# Fitting a nanobody to a lipoic acid-binding regulatory protein

A surface that mixes hydrophobic side chains with lysines and arginines poses a chemical problem: covering nonpolar groups is favorable, but stripping water from the charges beside them is costly. The target here, a lipoic acid-binding regulatory protein from Desulfuromonadales (possibly one domain of it), presents such a mixture across its strands and loops.

Target sequence: MTTESVSLQEFPCDYLFKAFGPATAEAAFADRVHAAVNRVTCVSRDALRLRHSRQGSYLCVSIVVYLHNEQQRQRIYQHLRAVEGLKYLL

Starting nanobody: QLQLVETGGGLVKPGGSLRLSCVVSGFTGGADEMAWVRQAPGKELEWVSSIDPYDGTTYYEDSVKGRFTISTDNAKNTLYLQMSSLKPEDTAVYYCARIGDDENGELSIHWGQGTQVTVSS

Structure prediction before any mutation:
Amino acid sequence: MTTESVSLQEFPCDYLFKAFGPATAEAAFADRVHAAVNRVTCVSRDALRLRHSRQGSYLCVSIVVYLHNEQQRQRIYQHLRAVEGLKYLL
Amino acid sequence: QLQLVETGGGLVKPGGSLRLSCVVSGFTGGADEMAWVRQAPGKELEWVSSIDPYDGTTYYEDSVKGRFTISTDNAKNTLYLQMSSLKPEDTAVYYCARIGDDENGELSIHWGQGTQVTVSS
């Protein structure tokens, strides 16, 4: 295995993205995450799952995306990193 | 003061195993996520695995699934990463991270200093 940026995933596949952001304005962050993903591939709002942090200070947005290739995964990460209010992206 | 200290890194041959430990001290409030993140020479940080200490849910990056196991020992305030079937591509500095509210209710992330893992034939 080389050190090059080579995908080890078998595509197509379902992939989980998880974004942490502000808990205030409850739907706004989730909408921005959804919109960021939809710049790359079309995903229903029903694919989102929201969870508040145990202390209530932030929102964890989980979204499962059907990916056809590594470029889609990288483009989704690129767009998610630009989401306003994003605190952490897994 | 909250501190994270990683140990357990080292030099290992391909196919070998290591267990990394991350001891958390200085603040005992609950975390929402604990994670391992690695950085190979000349590369960007890459998330490896995370665990929700509240409910025990675990997540793994695809290239480590089936080879790495994340776990916690709450009595020791310690996060572990059991690594097996190691490959040269796993060579990196491994950092532990804690995401959660601080005592002021603000989202914070804290990092350890990192421990070197080198996989070489």

All structures and rankings are computed estimates of interface quality, untested by experiment. A script chooses the replacements and applies them to the parent, the best design so far. Numbering is sequential along each chain, not an antibody scheme. Replacements always belong to the binder, whose recognition loops are CDR1, CDR2 and CDR3.

## 1. Ser50Tyr/Tyr54Trp/Ile99Asp/Gly100Phe

These replacements span CDR2 and CDR3. The starting design has no reliable docking geometry, so the old residues have no assignable partners. The variant ranks lower. Its placement is also uncertain, leaving the result unexplained.

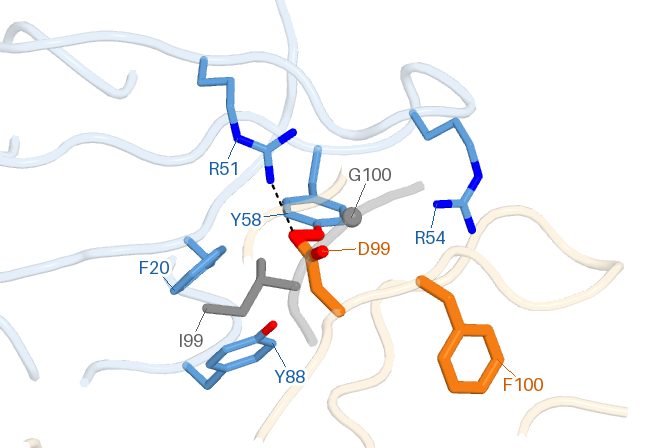
Ile99Asp/Gly100Phe near target Phe20, Arg51 and Tyr58, with the old binder overlaid on the new pose; old side chains are gray, new ones orange and target residues blue. Each close-up shows one of several predicted models, with close polar atoms joined by dashes; the description keeps to bonds found in a majority of the models.

## 2. Gly30Phe/Asp32Lys/Glu33Ala/Gly100Ile

Two CDR1 acids are removed and two glycines gain bulk, again with no known prior contacts. The calculation disfavors the combination, and no dependable pose emerges to show why.

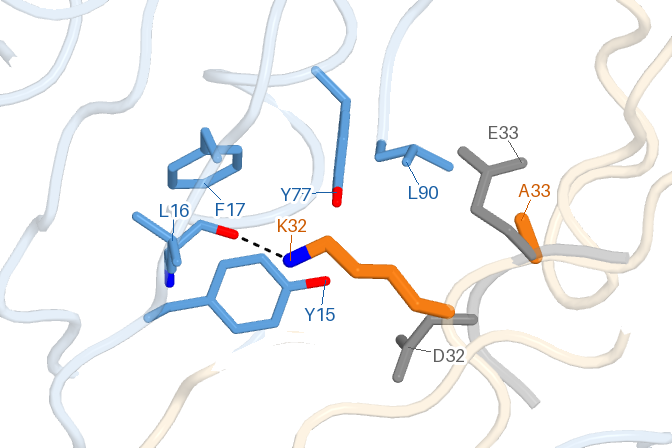
Asp32Lys/Glu33Ala near target Tyr15, Leu16 and Phe17, with the old binder overlaid on the new pose.

## 3. Gly30Pro/Tyr54Arg/Thr58Ile/Glu106Arg

All three loops of the still unplaced parent change. The ranking is about level, so the parent stays. Binder Pro30 and Arg54 rest against target Arg54, and binder Arg54 also hydrogen-bonds to the target His52 backbone, close to positive target Arg51. Binder Ile58 finds no steady partner, while Arg106 grazes target Ser57.

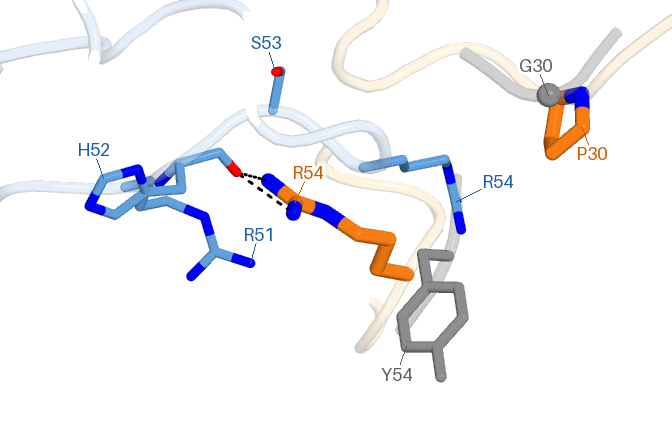
Gly30Pro/Tyr54Arg near target Arg51, His52 and Arg54, with the old binder overlaid on the new pose.

## 4. Asp52Ile

A CDR2 acid with no defined partner becomes a branched hydrocarbon. This variant ranks higher and becomes the parent. Ile52 only brushes target Arg51, too little to explain the gain. One possibility is that isoleucine is easier to remove from water, helping the binder settle.

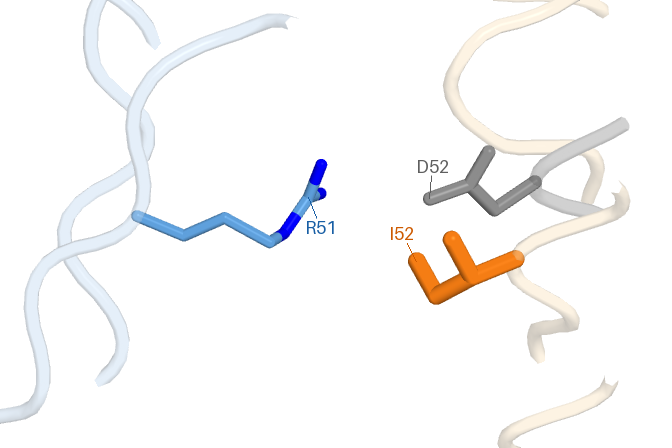
Asp52Ile beside target Arg51.

## 5. Tyr59Glu/Ile99Phe/Gly105Gln

In CDR2, Tyr59 lies against target Leu16. In CDR3, Ile99 contacts target Phe20, Tyr58 and Leu90, and Gly105 skims target Ser57. The calculation favors the variant, and all three replacements carry forward.

Glu59 forms a salt bridge with target Lys18, Phe99 meets target Phe20, Tyr88 and Leu90, and Gln105 remains marginal. Elsewhere, binder Asp32 gains a salt bridge to target Arg51 and binder Leu107 leaves target Tyr88, among other shifts. Charge pairing and fuller aromatic packing probably help, though this variant cannot separate them.

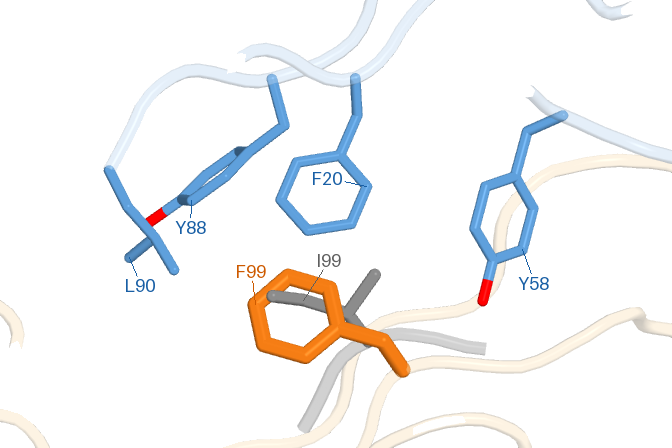
Ile99Phe among target Phe20, Tyr58, Tyr88 and Leu90.

## 6. Asp32Val/Ile52Trp/Phe99Val

Asp32 in CDR1 pairs with target Arg51 and hydrogen-bonds to the target's Tyr58 and Arg54 backbone. Ile52 now leans on target Arg51, and Phe99 covers the hydrophobic patch around target Phe20. The variant ranks far lower and cannot be placed reliably. Lost polar bonds, crowding at 52 and underfilling at 99 are all plausible causes.

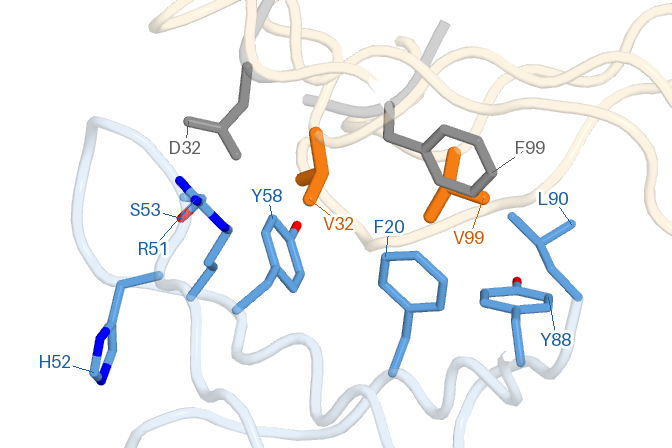
Asp32Val/Phe99Val near target Phe20, Arg51, Tyr58 and Tyr88.

## 7. Asp32Leu/Glu33Asp/Leu107Tyr

Beside Asp32 and its polar network, Glu33 bridges target Lys18 and Arg51. Leu107 in CDR3 sits against target Phe20, Tyr58 and Lys87. This set is strongly disfavored, and the pose becomes uncertain. Leucine cannot reproduce the acid's bonds, Asp33 has less reach and Tyr107 needs more room, so any of them could be responsible.

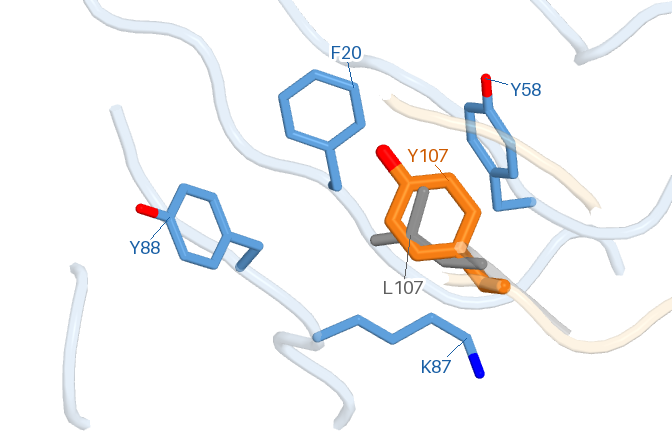
Leu107Tyr near target Phe20, Tyr58 and Lys87, with the variant overlaid on the parent's pose.

## 8. Glu59Tyr

Glu59, the partner of target Lys18, reverts to tyrosine. The ranking falls steeply. Tyr59 returns to target Leu16, but the salt bridge disappears, as do those from binder Asp32 to target Arg51 and binder Glu106 to target Lys87. This single replacement isolates the value of Glu59, which probably helps align the wider interface.

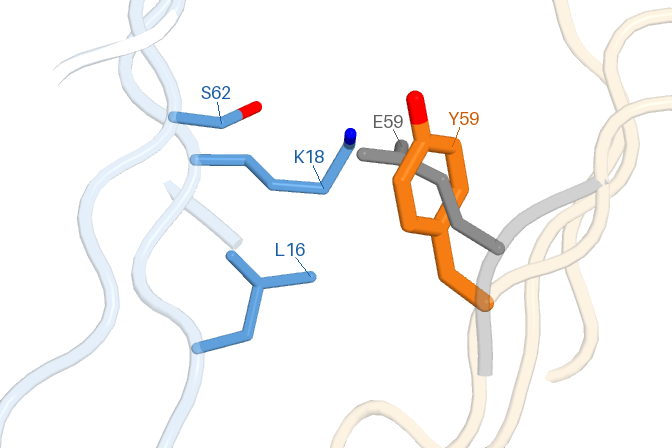
Glu59Tyr beside target Leu16, Lys18 and Ser62.

## 9. Ile109Phe

Ile109 in CDR3 rests on target Tyr88. With phenylalanine there, the design ranks much lower and has no trustworthy pose. Both side chains are hydrophobic, so shape is the likely problem: a broad, rigid ring may not fit where isoleucine does.

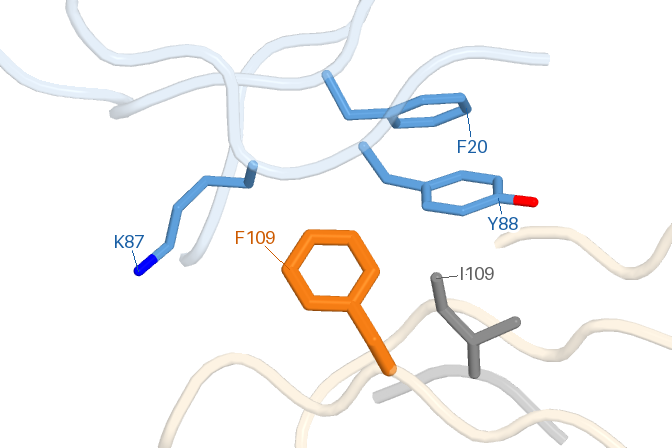
Ile109Phe near target Phe20, Lys87 and Tyr88.

## 10. Tyr54Arg

Binder Tyr54 in CDR2 lies against target Arg54. The replacement is favored and gives the new parent. Binder Arg54 hydrogen-bonds to the target His52 backbone, despite the nearby positive charges of target Arg51 and Arg54. Binder Asp101 gains a bond to the target Arg54 backbone, while Asp32 trades its salt bridge for packing against that residue.

The added bonds may outweigh the repulsion. Variant 3 includes the same replacement without a gain, suggesting that context matters.

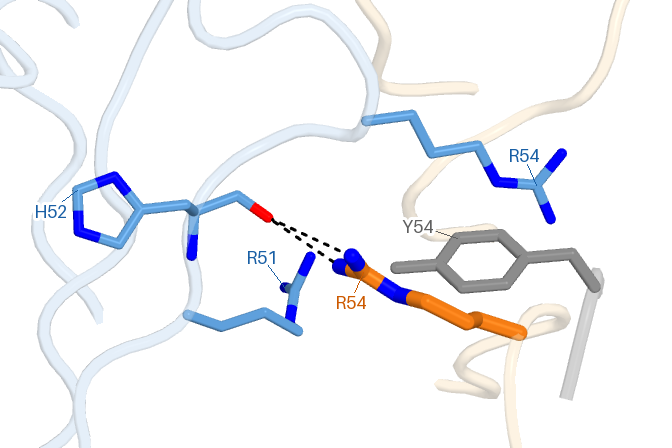
Tyr54Arg beside target Arg51, His52 and Arg54.

## 11. Gly30Arg/Ala31Pro/Pro53Tyr/Asp101Glu

Gly30, Ala31 and Pro53 only graze target Arg54, whereas Asp101 in CDR3 hydrogen-bonds to the target's Ser53, Ser57 and intervening loop backbone. The variant ranks higher, and all four replacements are kept.

Glu101 retains those bonds, reaches the target Gly56 backbone and adds packing on target Ser53 and Tyr58. Binder Gln105 gains a backbone hydrogen bond with target Ser57. Pro31 and Tyr53 have no lasting contacts, and Arg30 sits near like-charged target Arg54. A closer fit or altered loop shape could explain the gain, but no single replacement earns the credit.

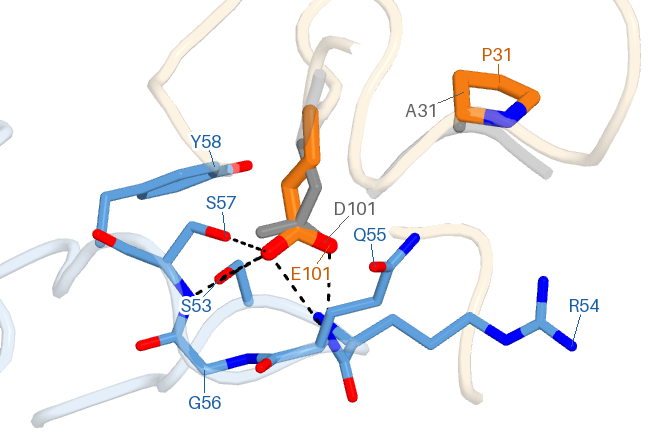
Ala31Pro/Asp101Glu by the target segment from Ser53 to Tyr58.

## 12. Glu59Asp/Gly100Val/Glu101Tyr

Glu59 contacts target Leu16 and Lys18, Gly100 lightly touches target Tyr58, and Glu101 holds the target's serine-containing loop. The calculation heavily disfavors this variant and yields no reliable pose. Asp59 may fall short of the lysine, valine may crowd CDR3, and tyrosine is unlikely to reproduce a carboxylate's hydrogen bonds.

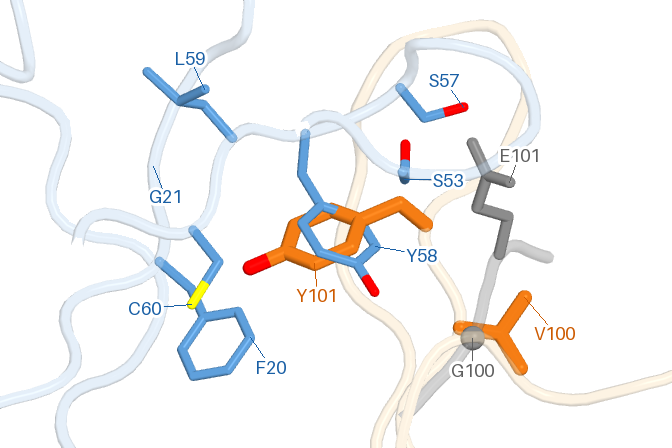
Gly100Val/Glu101Tyr near target Phe20, Ser53, Ser57 and Tyr58, with the variant overlaid on the parent's pose.

## 13. Glu101Asp

Glu101, bonded along the target loop from Ser53 to Ser57, is shortened by one methylene. The rank is essentially unchanged, and the parent keeps glutamate. Asp101 preserves most of the network, though the bond to target Gly56 and binder Gln105's backbone bond lapse. Either acid apparently serves, so the extra length alone is unlikely to explain variant 11.

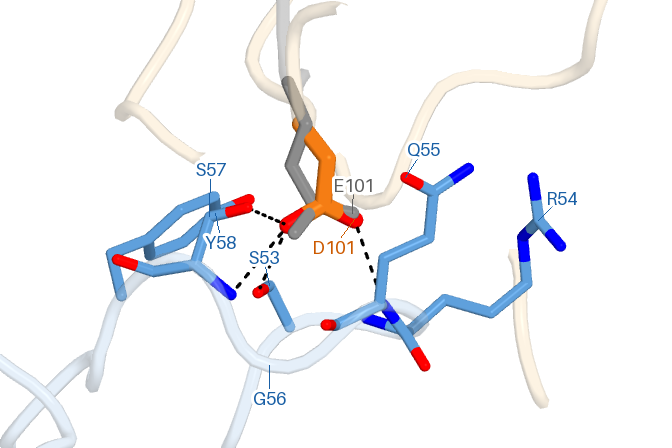
Glu101Asp against the target segment from Ser53 to Tyr58.

## 14. Glu59Tyr/Phe99Ile/Glu106Arg

Glu59 and Glu106 pair with target Lys18 and Lys87 respectively, while Phe99 spans target Phe20, Tyr88 and Leu90. The result ranks far below the parent. Tyr59 merely brushes target Leu16, Arg106 skims target Ser57, and Ile99 retains only target Phe20. New framework contacts with target Tyr15 and Tyr88 apparently cannot offset the lost salt bridges and packing.

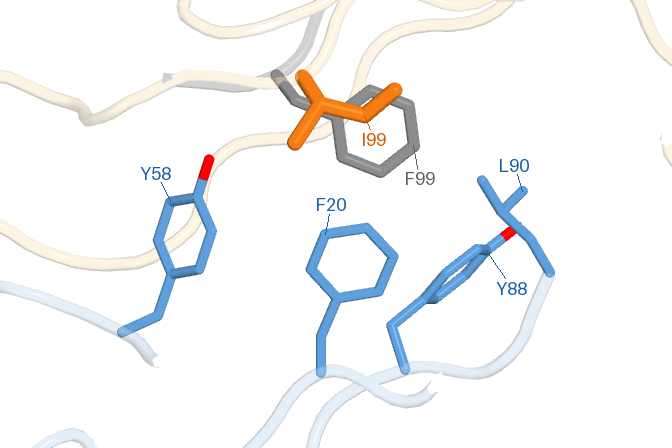
Phe99Ile among target Phe20, Tyr58, Tyr88 and Leu90.

## 15. Arg30Pro/Ile52Asp/Glu101Asp/Glu106Arg

In the parent, Arg30 is near target Arg54, Ile52 rests on target Arg51, Glu101 holds the target loop, and Glu106 pairs with target Lys87. The variant is disfavored.

Pro30 packs against target Arg54, and Asp101 keeps most loop bonds. Binder Asp52 and Asp55 now pair with target Arg51, but binder Glu33 loses that partner, and Arg106 makes no bridge to target Lys87. Since Glu101Asp alone is neutral, the rearranged charge pairs are likelier causes. New salt bridges need not compensate for lost ones.

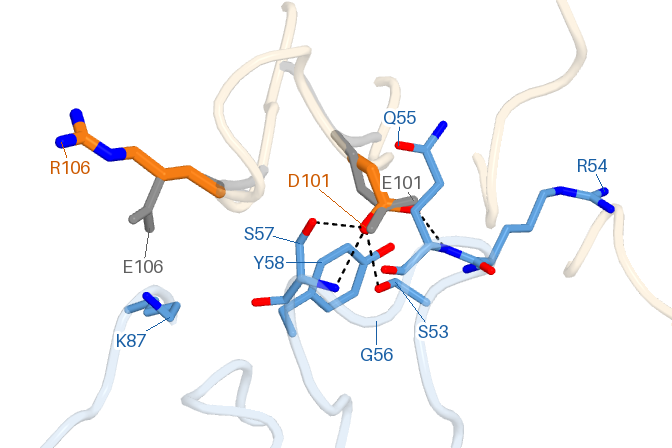
Glu101Asp/Glu106Arg near target Ser53, Ser57, Tyr58 and Lys87.

## 16. Asp32Asn/Ser50Ala/Glu101Arg

Asp32 and Glu101 both hydrogen-bond to the target loop around Arg54, while Ser50 in CDR2 scarcely reaches target Lys18. The ranking drops sharply, and the placement becomes unreliable. Arginine at 101 is a natural suspect, since it puts hydrogen-bond donors where acceptors were, but its effect is not isolated.

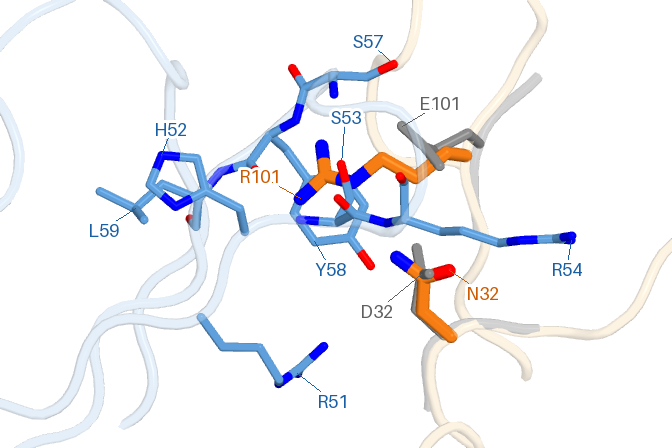
Asp32Asn/Glu101Arg near target Arg51, Ser53, Arg54 and Tyr58, with the variant overlaid on the parent's pose.

## 17. Ile52Asp/Glu59Tyr/Phe99Ile/Gln105Gly

Four positions revert to their starting residues. In the parent they contact, respectively, the target's Arg51, Lys18, hydrophobic patch and Ser57. This variant ranks far lower.

Asp52 forms a salt bridge and Tyr59 a hydrogen bond with target Arg51. Gly105 keeps the backbone bond, but Ile99 reaches only target Phe20. Losing the pair with target Lys18 probably matters, as in variant 8, and thinner packing may add to the cost.

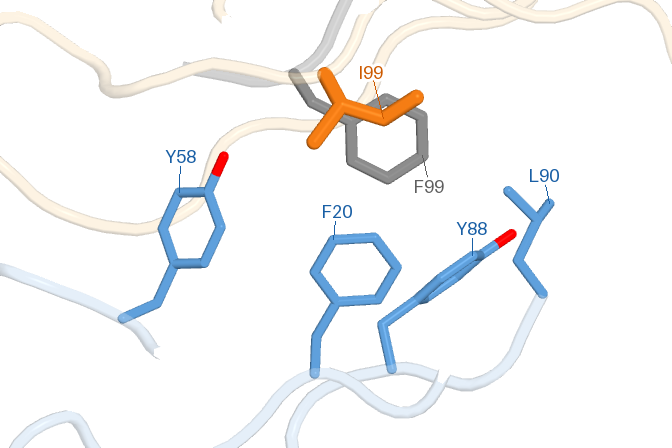
Phe99Ile beside target Phe20, Tyr58, Tyr88 and Leu90.

## The best design and what this target wants

Variant 11 is the best overall, carrying its own replacements and those of variants 4, 5 and 10. It ranks far above the start and has a confidently predicted interface.

Final sequence: QLQLVETGGGLVKPGGSLRLSCVVSGFTGRPDEMAWVRQAPGKELEWVSSIIYRDGTTEYEDSVKGRFTISTDNAKNTLYLQMSSLKPEDTAVYYCARFGEDENQELSIHWGQGTQVTVSS

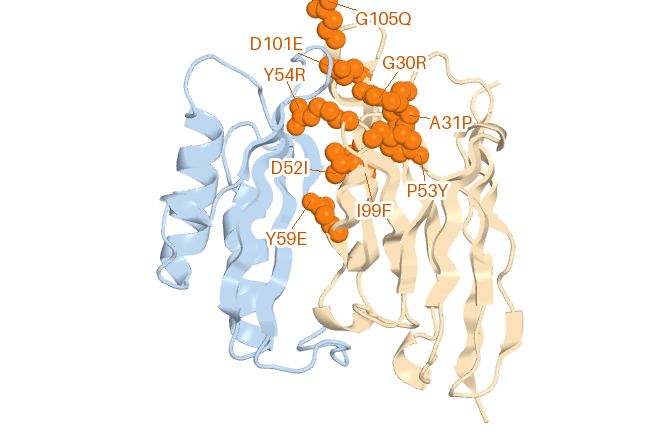
The whole final complex, with the target pale blue, the binder pale orange and side chains that differ from the start as orange spheres.

The predictions favor a fitted hydrophobic center surrounded by acids. Binder Phe99, Leu107 and Ile109, with framework Trp47 and Trp111, cover target Leu16, Phe20, Tyr88 and Leu90. An aromatic ring appears to suit position 99, although it is never tested alone, whereas 109 favors isoleucine over phenylalanine.

Among the acids, binder Glu59 opposite target Lys18 has the clearest support. The model also pairs binder Glu33 with target Lys18 and Arg51, Glu106 with target Lys87, and framework Glu44 with target Arg81. Binder Asp32 and either acid at 101 hydrogen-bond to the target loop from Ser53 to Tyr58. Charge alone is an incomplete guide, however, because Asp52Ile and Tyr54Arg are each favored beside target arginines.

The predictions argue directly against tyrosine at binder position 59 and phenylalanine at 109. More tentatively, because these replacements come in groups, they argue against shrinking 99, enlarging 100 or 107, and removing the acids at 32, 101 or 106.